Engineer: The target is a bacterial 5-formyltetrahydrofolate cyclo-ligase: MSMTKSKFREISLKKIRNSSKHNKLYKTSLMNKKLLKALKTKRNRKILFYYPLAFEVNILKILNYLRKRNEIYIPFMEGESFKMVPFRLPLKKKKFNIFEAGNTNRNINKIDIAIVPTVGVDGNLQRVGFGKGMYDRFFDKLKKRPYIIFTQLEFCYTKEHICDDYDVACDLLLTPSKTITKVIREKNRK

The starting binder is: MKLTREEQIAQVILFKYSALSNEGITVKTFEEFKEEVFGDAEFSEEDEKLYKEEFEKVKKEKEKNQ

Backbone model:
């Protein structure tokens, strides 16, 4: 085995963090165009987005566009995992600090589309994150697997199959330079 | 439904801290936090002070509730 998941993560993180300091606005514009193309016709969907870190694709513009016709959720920390919370701008401090548990507890075991920030991707289109398995655990709790889109500011990919079986895979990988669709896998749904 | 500047900052810091936690990224200092969530962004001295104060509150609250 020529490269471990841990080594690939380390290399990919350095690459992404360095890349986020150069041409980020241009790369973000390209990614927003790709995301819009993939999502602009969606209506009445439950869509999981994320709140971006400095080295992640800033998807808030696309989030704001889609929230007009869709239900938008983002992850919020809870113990060793995260919980989805409705995203509204501007957010009220009370809802922000407390969680809207009553609303989210009854209706949030179903998500139609998930936009997931990703450090690296392997040959099976499986996610390499920061090694805590938060997204993997979250997706395991859902009744149905959503349509999953990975985003990267830089194409960090290995042809090798370095991920574990439980690591989540995407249906669509979006980076500034590449778009990869898992069309052939529709028969397998994996 | 308009938030004050302090409330807007608190909201941003809480969601950024949560985003780090969701990825399992641990930060010990505000400077580490700032690098991970804001990168090279520049802030006024007033805003940076408020960001730091709110970061410390969130960090202390999370450590207390472990």
């Amino acid at each position: 085995m020529s490269m471990t998941k841990s080594k690939f993560r380390e290399i990919s993180l350095k690459k992404i963090r360095n890349s986020s300091k150069h041409n980020k606005l241009y790369k973000t514009s390209l990614m927003n165009k790709k995301l819009l193309k993939a999502l602009k016709t969606k209506r009445n969907r439950k869509i999981l987005f994320y709140y971006p870190l400095a080295f992640e694709v800033n998807i808030l513009k696309i989030l704001n566009y889609l929230r007009k016709r869709n239900e938008i959720y983002i992850p919020f920390m809870e113990g060793e995992s995260f919980k989805m919370v409705p995203f509204r701008l501007p957010l009220k401090k009370k809802k922000f600090n407390i969680f809207e548990a009553g609303n989210t507890n009854r209706n949030i075991n179903k998500i139609d589309i998930a936009i997931v920030p990703t450090v690296g991707v392997d040959g099976n289109l499986q996610r390499v994150g920061f090694g805590k398995g938060m997204y993997d655990r979250f997706f395991d709790k859902l009744k149905k697997r959503p349509y999953i889109i990975f985003t990267q500011l830089e194409f960090c990919y290995t042809k090798e199959h370095i991920c574990d079986d439980y690591d989540v895979a995407c249906d669509l990988l979006l980076t500034p330079s590449k778009t990869i669709t898992k069309v052939i896998r529709e028969k397998n749904r994996k | 439904m308009k938030l004050t500047r302090e409330e807007q900052i608190a909201q941003v810091i809480l969601f950024k801290y949560s985003a780090l936690s969701n990825e399992g990224i641990t930060v010990k200092t505000f400077e580490e936090f700032k690098e991970e969530v804001f990168g090279d962004a520049e802030f006024s001295e007033e805003d940076e002070k408020l960001y730091k104060e709110e970061f410390e509150k969130v960090k202390k609250e999370k450590e207390k509730n472990q």

Analyst: All structures and effects here are computed predictions, with no experimental confirmation.

Engineer: The first candidate changes the binder's L to H at position 3 and L to E at position 14. What happens?

Analyst: Predicted binding is weaker, so the starting design remains our template. Loop residue L3 rests on target P90, while histidine finds no steady partner. L14, in the first helix, lies against target F76 and F96; glutamate keeps only F76, and the binder shifts. A charge probably suits that aromatic surface poorly, but either substitution could be responsible.

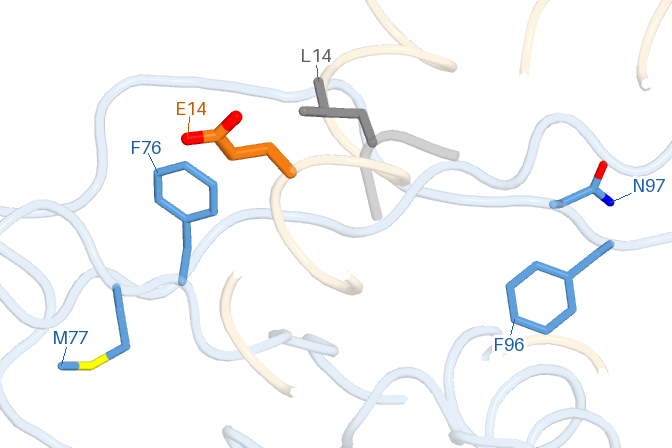
L to E at position 14 near target F76 and F96, with the old side chain gray, the new one orange and target residues blue. The close-ups each come from a single predicted structure, whose polar contacts are dashed; only those that persist from model to model count as bonds in the text.

Engineer: What about F to L at position 15?

Analyst: That is a predicted gain, and it becomes the template. In the first helix, phenylalanine contacts target Y51, I74 and F76. Leucine keeps Y51 and trades the others for L91. A smaller, flexible hydrophobic side chain may fit this patch more comfortably than a rigid ring.

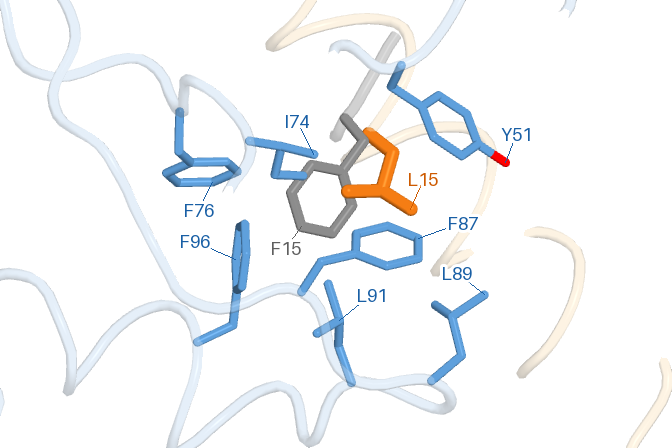
F to L at position 15, with target Y51, I74, F76 and L91.

Engineer: And L to A at that position?

Analyst: Computed binding goes down, so leucine stays. Alanine touches target Y51 and F99 but loses L91, and binder Q11 loses its hydrogen bond to the L91 backbone. A methyl group seems too small to fill the space.

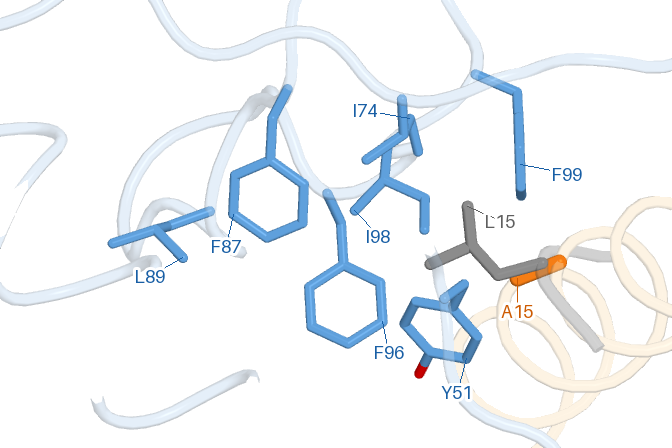
L to A at position 15, with target Y51 and F99.

Engineer: What does Q to N at position 66 do?

Analyst: Predicted affinity is about the same, and the template stands. At the binder's tail, both amides only graze target G79 and E80, so shortening the side chain has little to disturb.

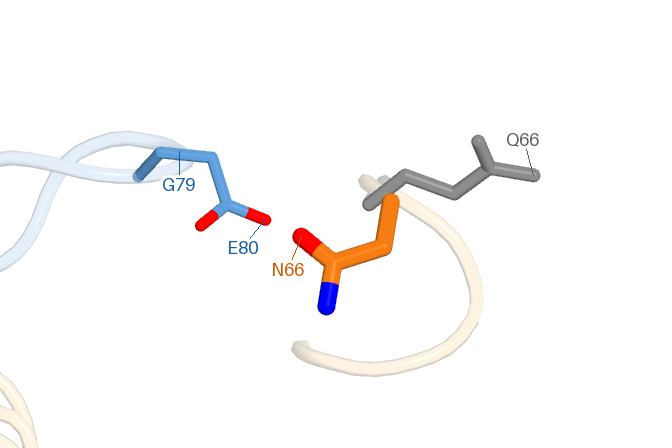
Q to N at position 66, beside target G79 and E80.

Engineer: How about E to S at position 36?

Analyst: Computed binding holds steady, and we keep E36. This second-helix glutamate forms a salt bridge with target R17 and a backbone-to-backbone hydrogen bond with target A54. Serine preserves only the hydrogen bond, which suggests the charge pair adds little.

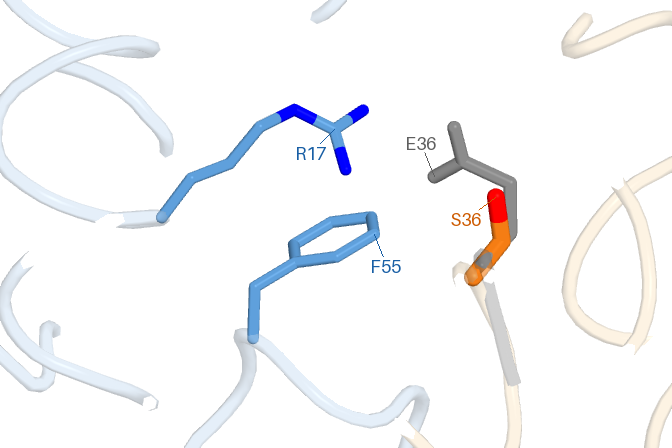
E to S at position 36, with target R17 and F55.

Engineer: Suppose we pair V to Y at position 12 with V to F at position 37.

Analyst: The pair is predicted to destabilize the complex severely and is dropped. Position 12, in the first helix, brushes target Y51 with either residue. Position 37, in the second, sits against target L53 both before and after. The rings may crowd the interface or the binder itself, but the contacts neither explain the loss nor single out a substitution.

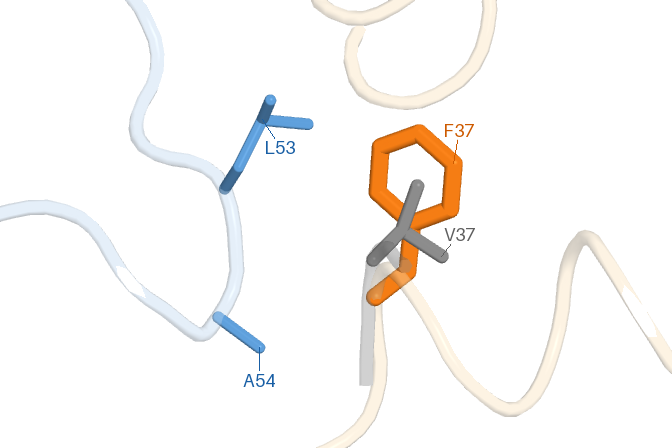
V to F at position 37, beside target L53 and A54.

Engineer: What comes of N to F at position 22?

Analyst: Predicted affinity is higher, and this is the new template. The first-helix asparagine hydrogen-bonds to the backbone of target P75 and M77 and rests against P75 and F82. Phenylalanine gives up those bonds, keeps the packing and reaches target M84, M134 and Y135. Burying a ring among these largely nonpolar side chains probably outweighs the lost bonds. Binder L15 also picks up target F76 and F87.

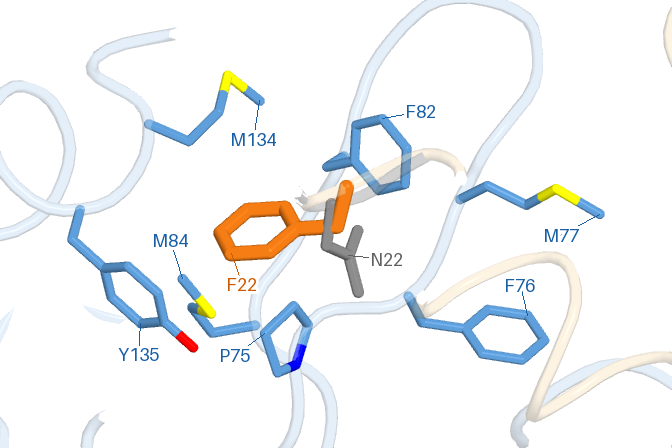
N to F at position 22, among target P75, F82, M84, M134 and Y135.

Engineer: And E to S at position 7?

Analyst: There is no appreciable change in predicted binding, so E7 stays. Early in the first helix, glutamate pairs with target K93 and touches F99. Serine retains only the F99 contact, so this salt bridge also looks dispensable.

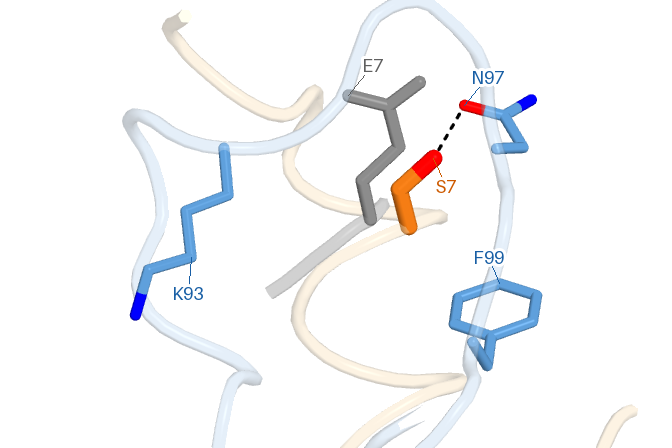
E to S at position 7, with target K93 and F99.

Engineer: Take L to P at position 14 together with Q to K at position 66.

Analyst: That gives a predicted loss, leaving the template as it is. Binder L14 now lies against target F76 and F99, whereas proline barely reaches F76 and F96. At the tail, lysine loses glutamine's contact with target E80. Proline removes hydrophobic bulk and tends to disrupt helices, making it the likelier cause, though it isn't tested alone.

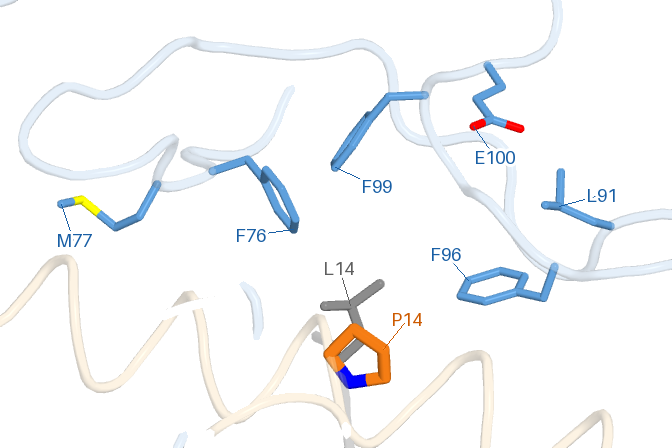
L to P at position 14, with target F76, F96 and F99.

Engineer: How does A to E at position 19 fare?

Analyst: Computed binding goes down, and we retain alanine. In the first helix, A19 sits against target Y51. Glutamate adds contact with target L53 but brings its negative charge close to target E56, while binder Y17 and S18 lose touch with target M77. Both repulsion and added bulk may contribute.

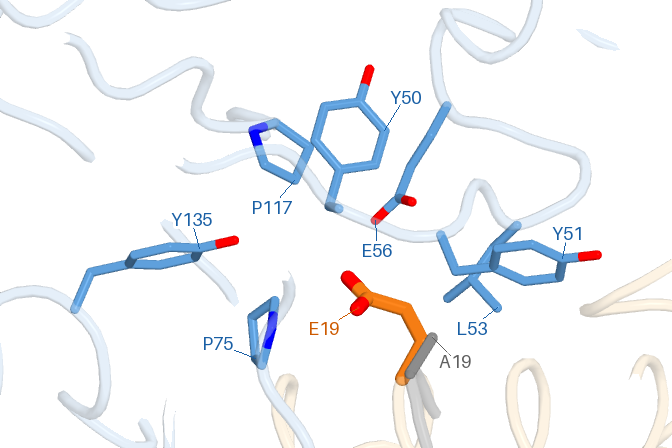
A to E at position 19, with target Y51, L53 and E56.

Engineer: And A to I there?

Analyst: Predicted binding is much weaker, so alanine stays again. Isoleucine extends the contact from target Y51 to L53 and P75, but binder E7 and A10 come away from target F99, and the E7 bridge to target K93 breaks. Since charged and nonpolar replacements both lose, I infer that space is tight and extra bulk displaces the helix.

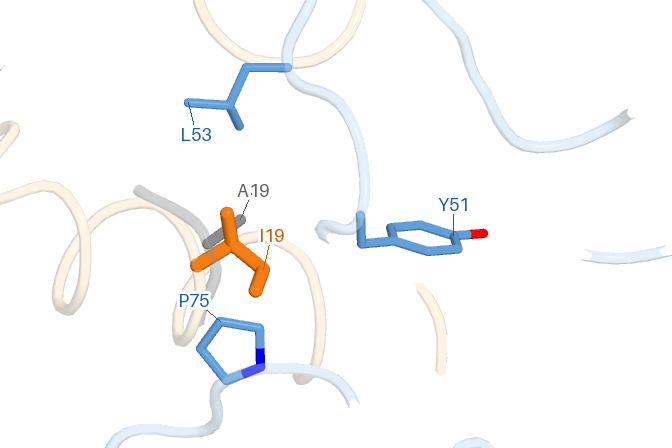
A to I at position 19, with target Y51, L53 and P75.

Engineer: What about E to D at position 7 plus E to L at position 61?

Analyst: Predicted affinity is essentially unchanged, and neither is adopted. Aspartate preserves position 7's contacts with target K93 and F99. In the third helix, leucine keeps E61's contact with target I98 but cannot form its salt bridge to target K94. That bridge seems to matter little, unless the substitutions offset each other.

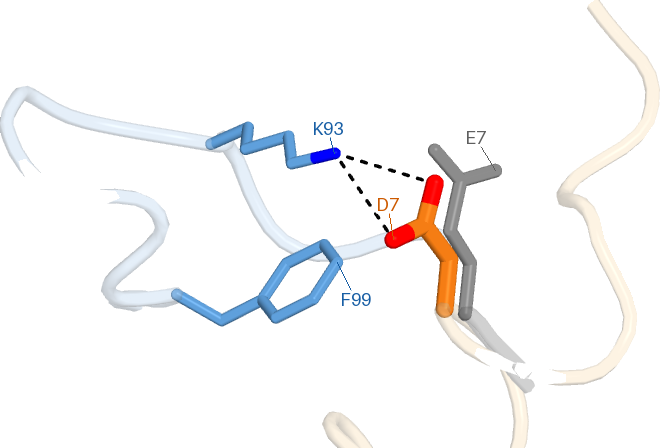
E to D at position 7, with target K93 and F99.

Engineer: What happens with S to N at position 18 and V to A at position 37?

Analyst: Together they are predicted to stabilize the complex, and both enter the template. In the first helix, S18 contacts target F76 and M77 and hydrogen-bonds to the M77 backbone. Asparagine keeps that bond and the F76 contact, and its longer amide also bonds to the backbone of target P75. It thus takes the backbone partners that binder N22 once had. At position 37, alanine gives up valine's packing on target L53 and forms a backbone hydrogen bond with target A54, perhaps by allowing a closer approach. Either or both could supply the gain.

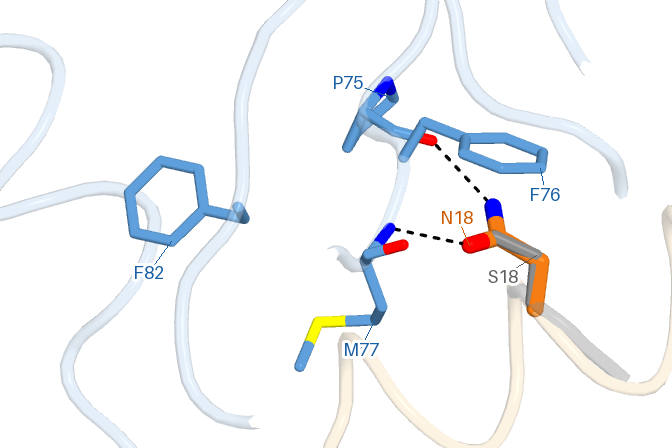
S to N at position 18, with target P75, F76 and M77.

Engineer: And L to Y at position 15?

Analyst: The predicted loss is large, so leucine remains. It lies against target Y51, F87 and L91, while tyrosine swaps L91 for I74. Tyrosine's ring may be too bulky, and its hydroxyl may be costly to bury. With phenylalanine and alanine also trailing leucine in earlier templates, this site appears to prefer a medium-sized aliphatic side chain.

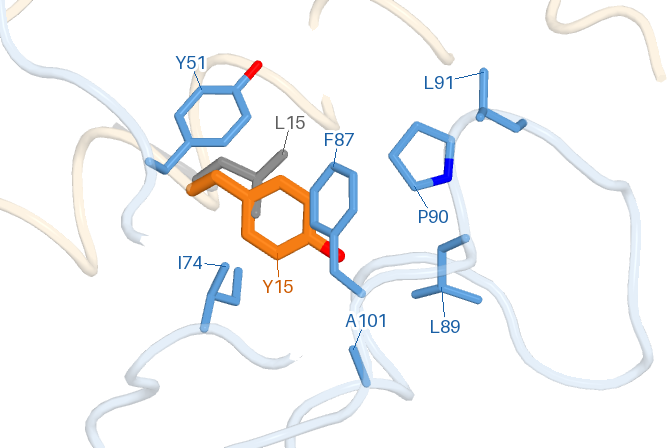
L to Y at position 15, with target Y51, I74, F87 and L91.

Engineer: What does A to E at position 41 change?

Analyst: Computed binding stays level, and the template keeps alanine. Neither residue in this binder loop makes lasting contact with the target, so the charge presumably sits in solvent.

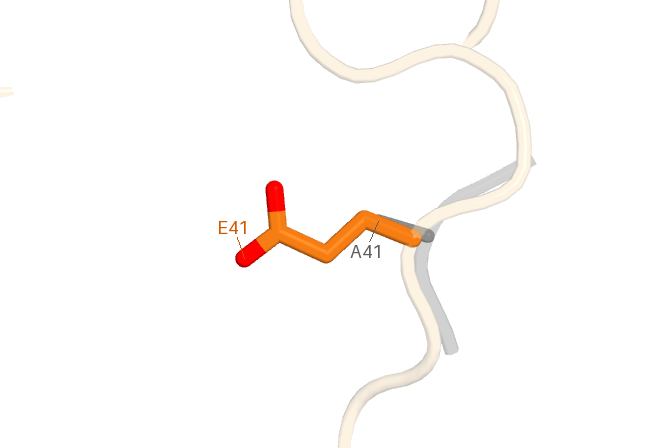
A to E at position 41, with no target residue close enough to draw.

Engineer: How about N to L at position 65?

Analyst: Predicted binding is much the same, so N65 stays. At the end of the third helix, both residues merely skim target G79, which offers leucine little surface to cover.

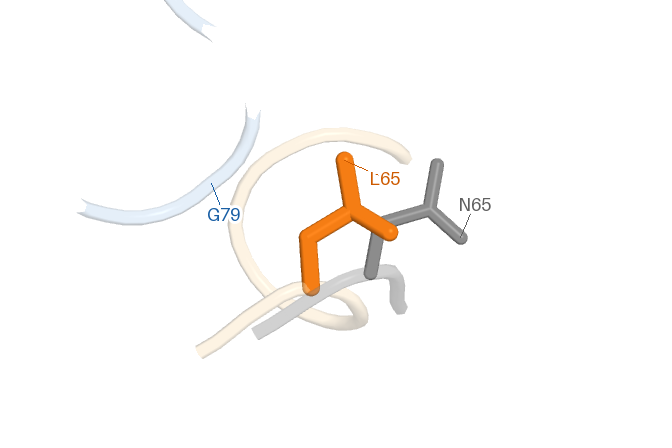
N to L at position 65, near target G79.

Engineer: And I to V at position 13?

Analyst: Predicted affinity hardly moves, and we keep isoleucine. Although it belongs to the first helix, this position has no consistent target contact with either side chain, and trimming a methyl group appears to be tolerated.

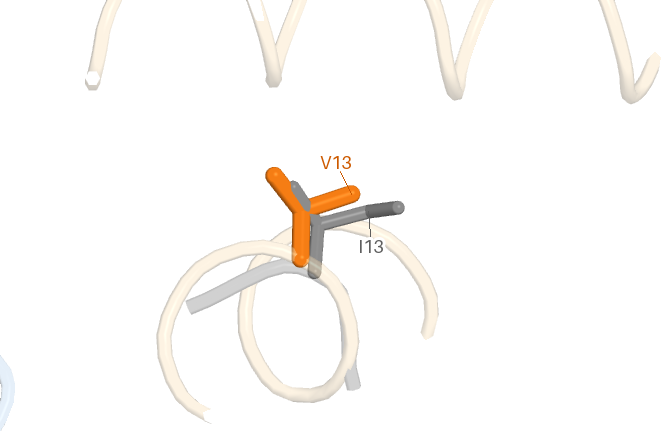
I to V at position 13, with no target residue close enough to draw.

Engineer: Which design comes out best overall?

Analyst: The one combining F to L at position 15, S to N at position 18, N to F at position 22 and V to A at position 37. Its predicted binding is far stronger than the starting design's, and its modelled interface is confident.

Its sequence is: MKLTREEQIAQVILLKYNALSFEGITVKTFEEFKEEAFGDAEFSEEDEKLYKEEFEKVKKEKEKNQ

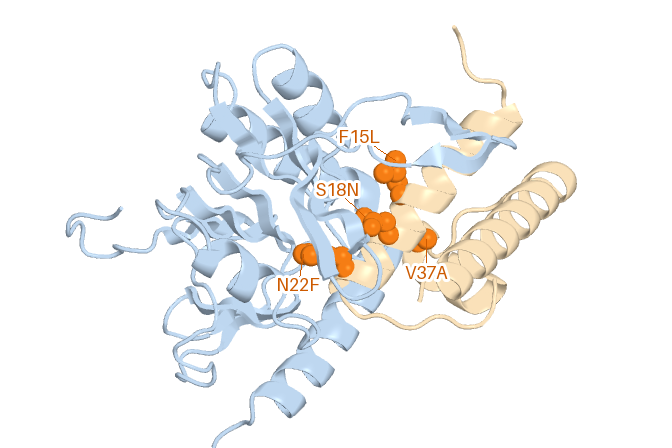
The final complex, with the target pale blue, the binder pale orange and the side chains that differ from the start as orange spheres.

Engineer: So what does this target want from a binder?

Analyst: The predictions favor a first helix with side chains matched closely to the available space. They favor leucine at binder position 15 against target Y51, F87 and L91, a small alanine at 19 beside target L53, and phenylalanine at 22 among target P75, M77, F82, M134 and Y135. Asparagine at 18 and alanine at 37, both hydrogen-bonded to the target's backbone, are favored as a pair. Binder Q11, K16 and E23 also make polar contacts, but their contributions are untested.

The predictions argue against aromatic rings or alanine at binder position 15, and against glutamate or isoleucine at 19. Glutamate or proline at 14 and rings at 12 and 37 also look unfavorable, though that evidence comes only from paired substitutions. The salt bridges from binder positions 7 and 36 appear optional, and the conservative or peripheral changes at 13, 41 and 65, like asparagine at 66, leave predicted binding about where it is.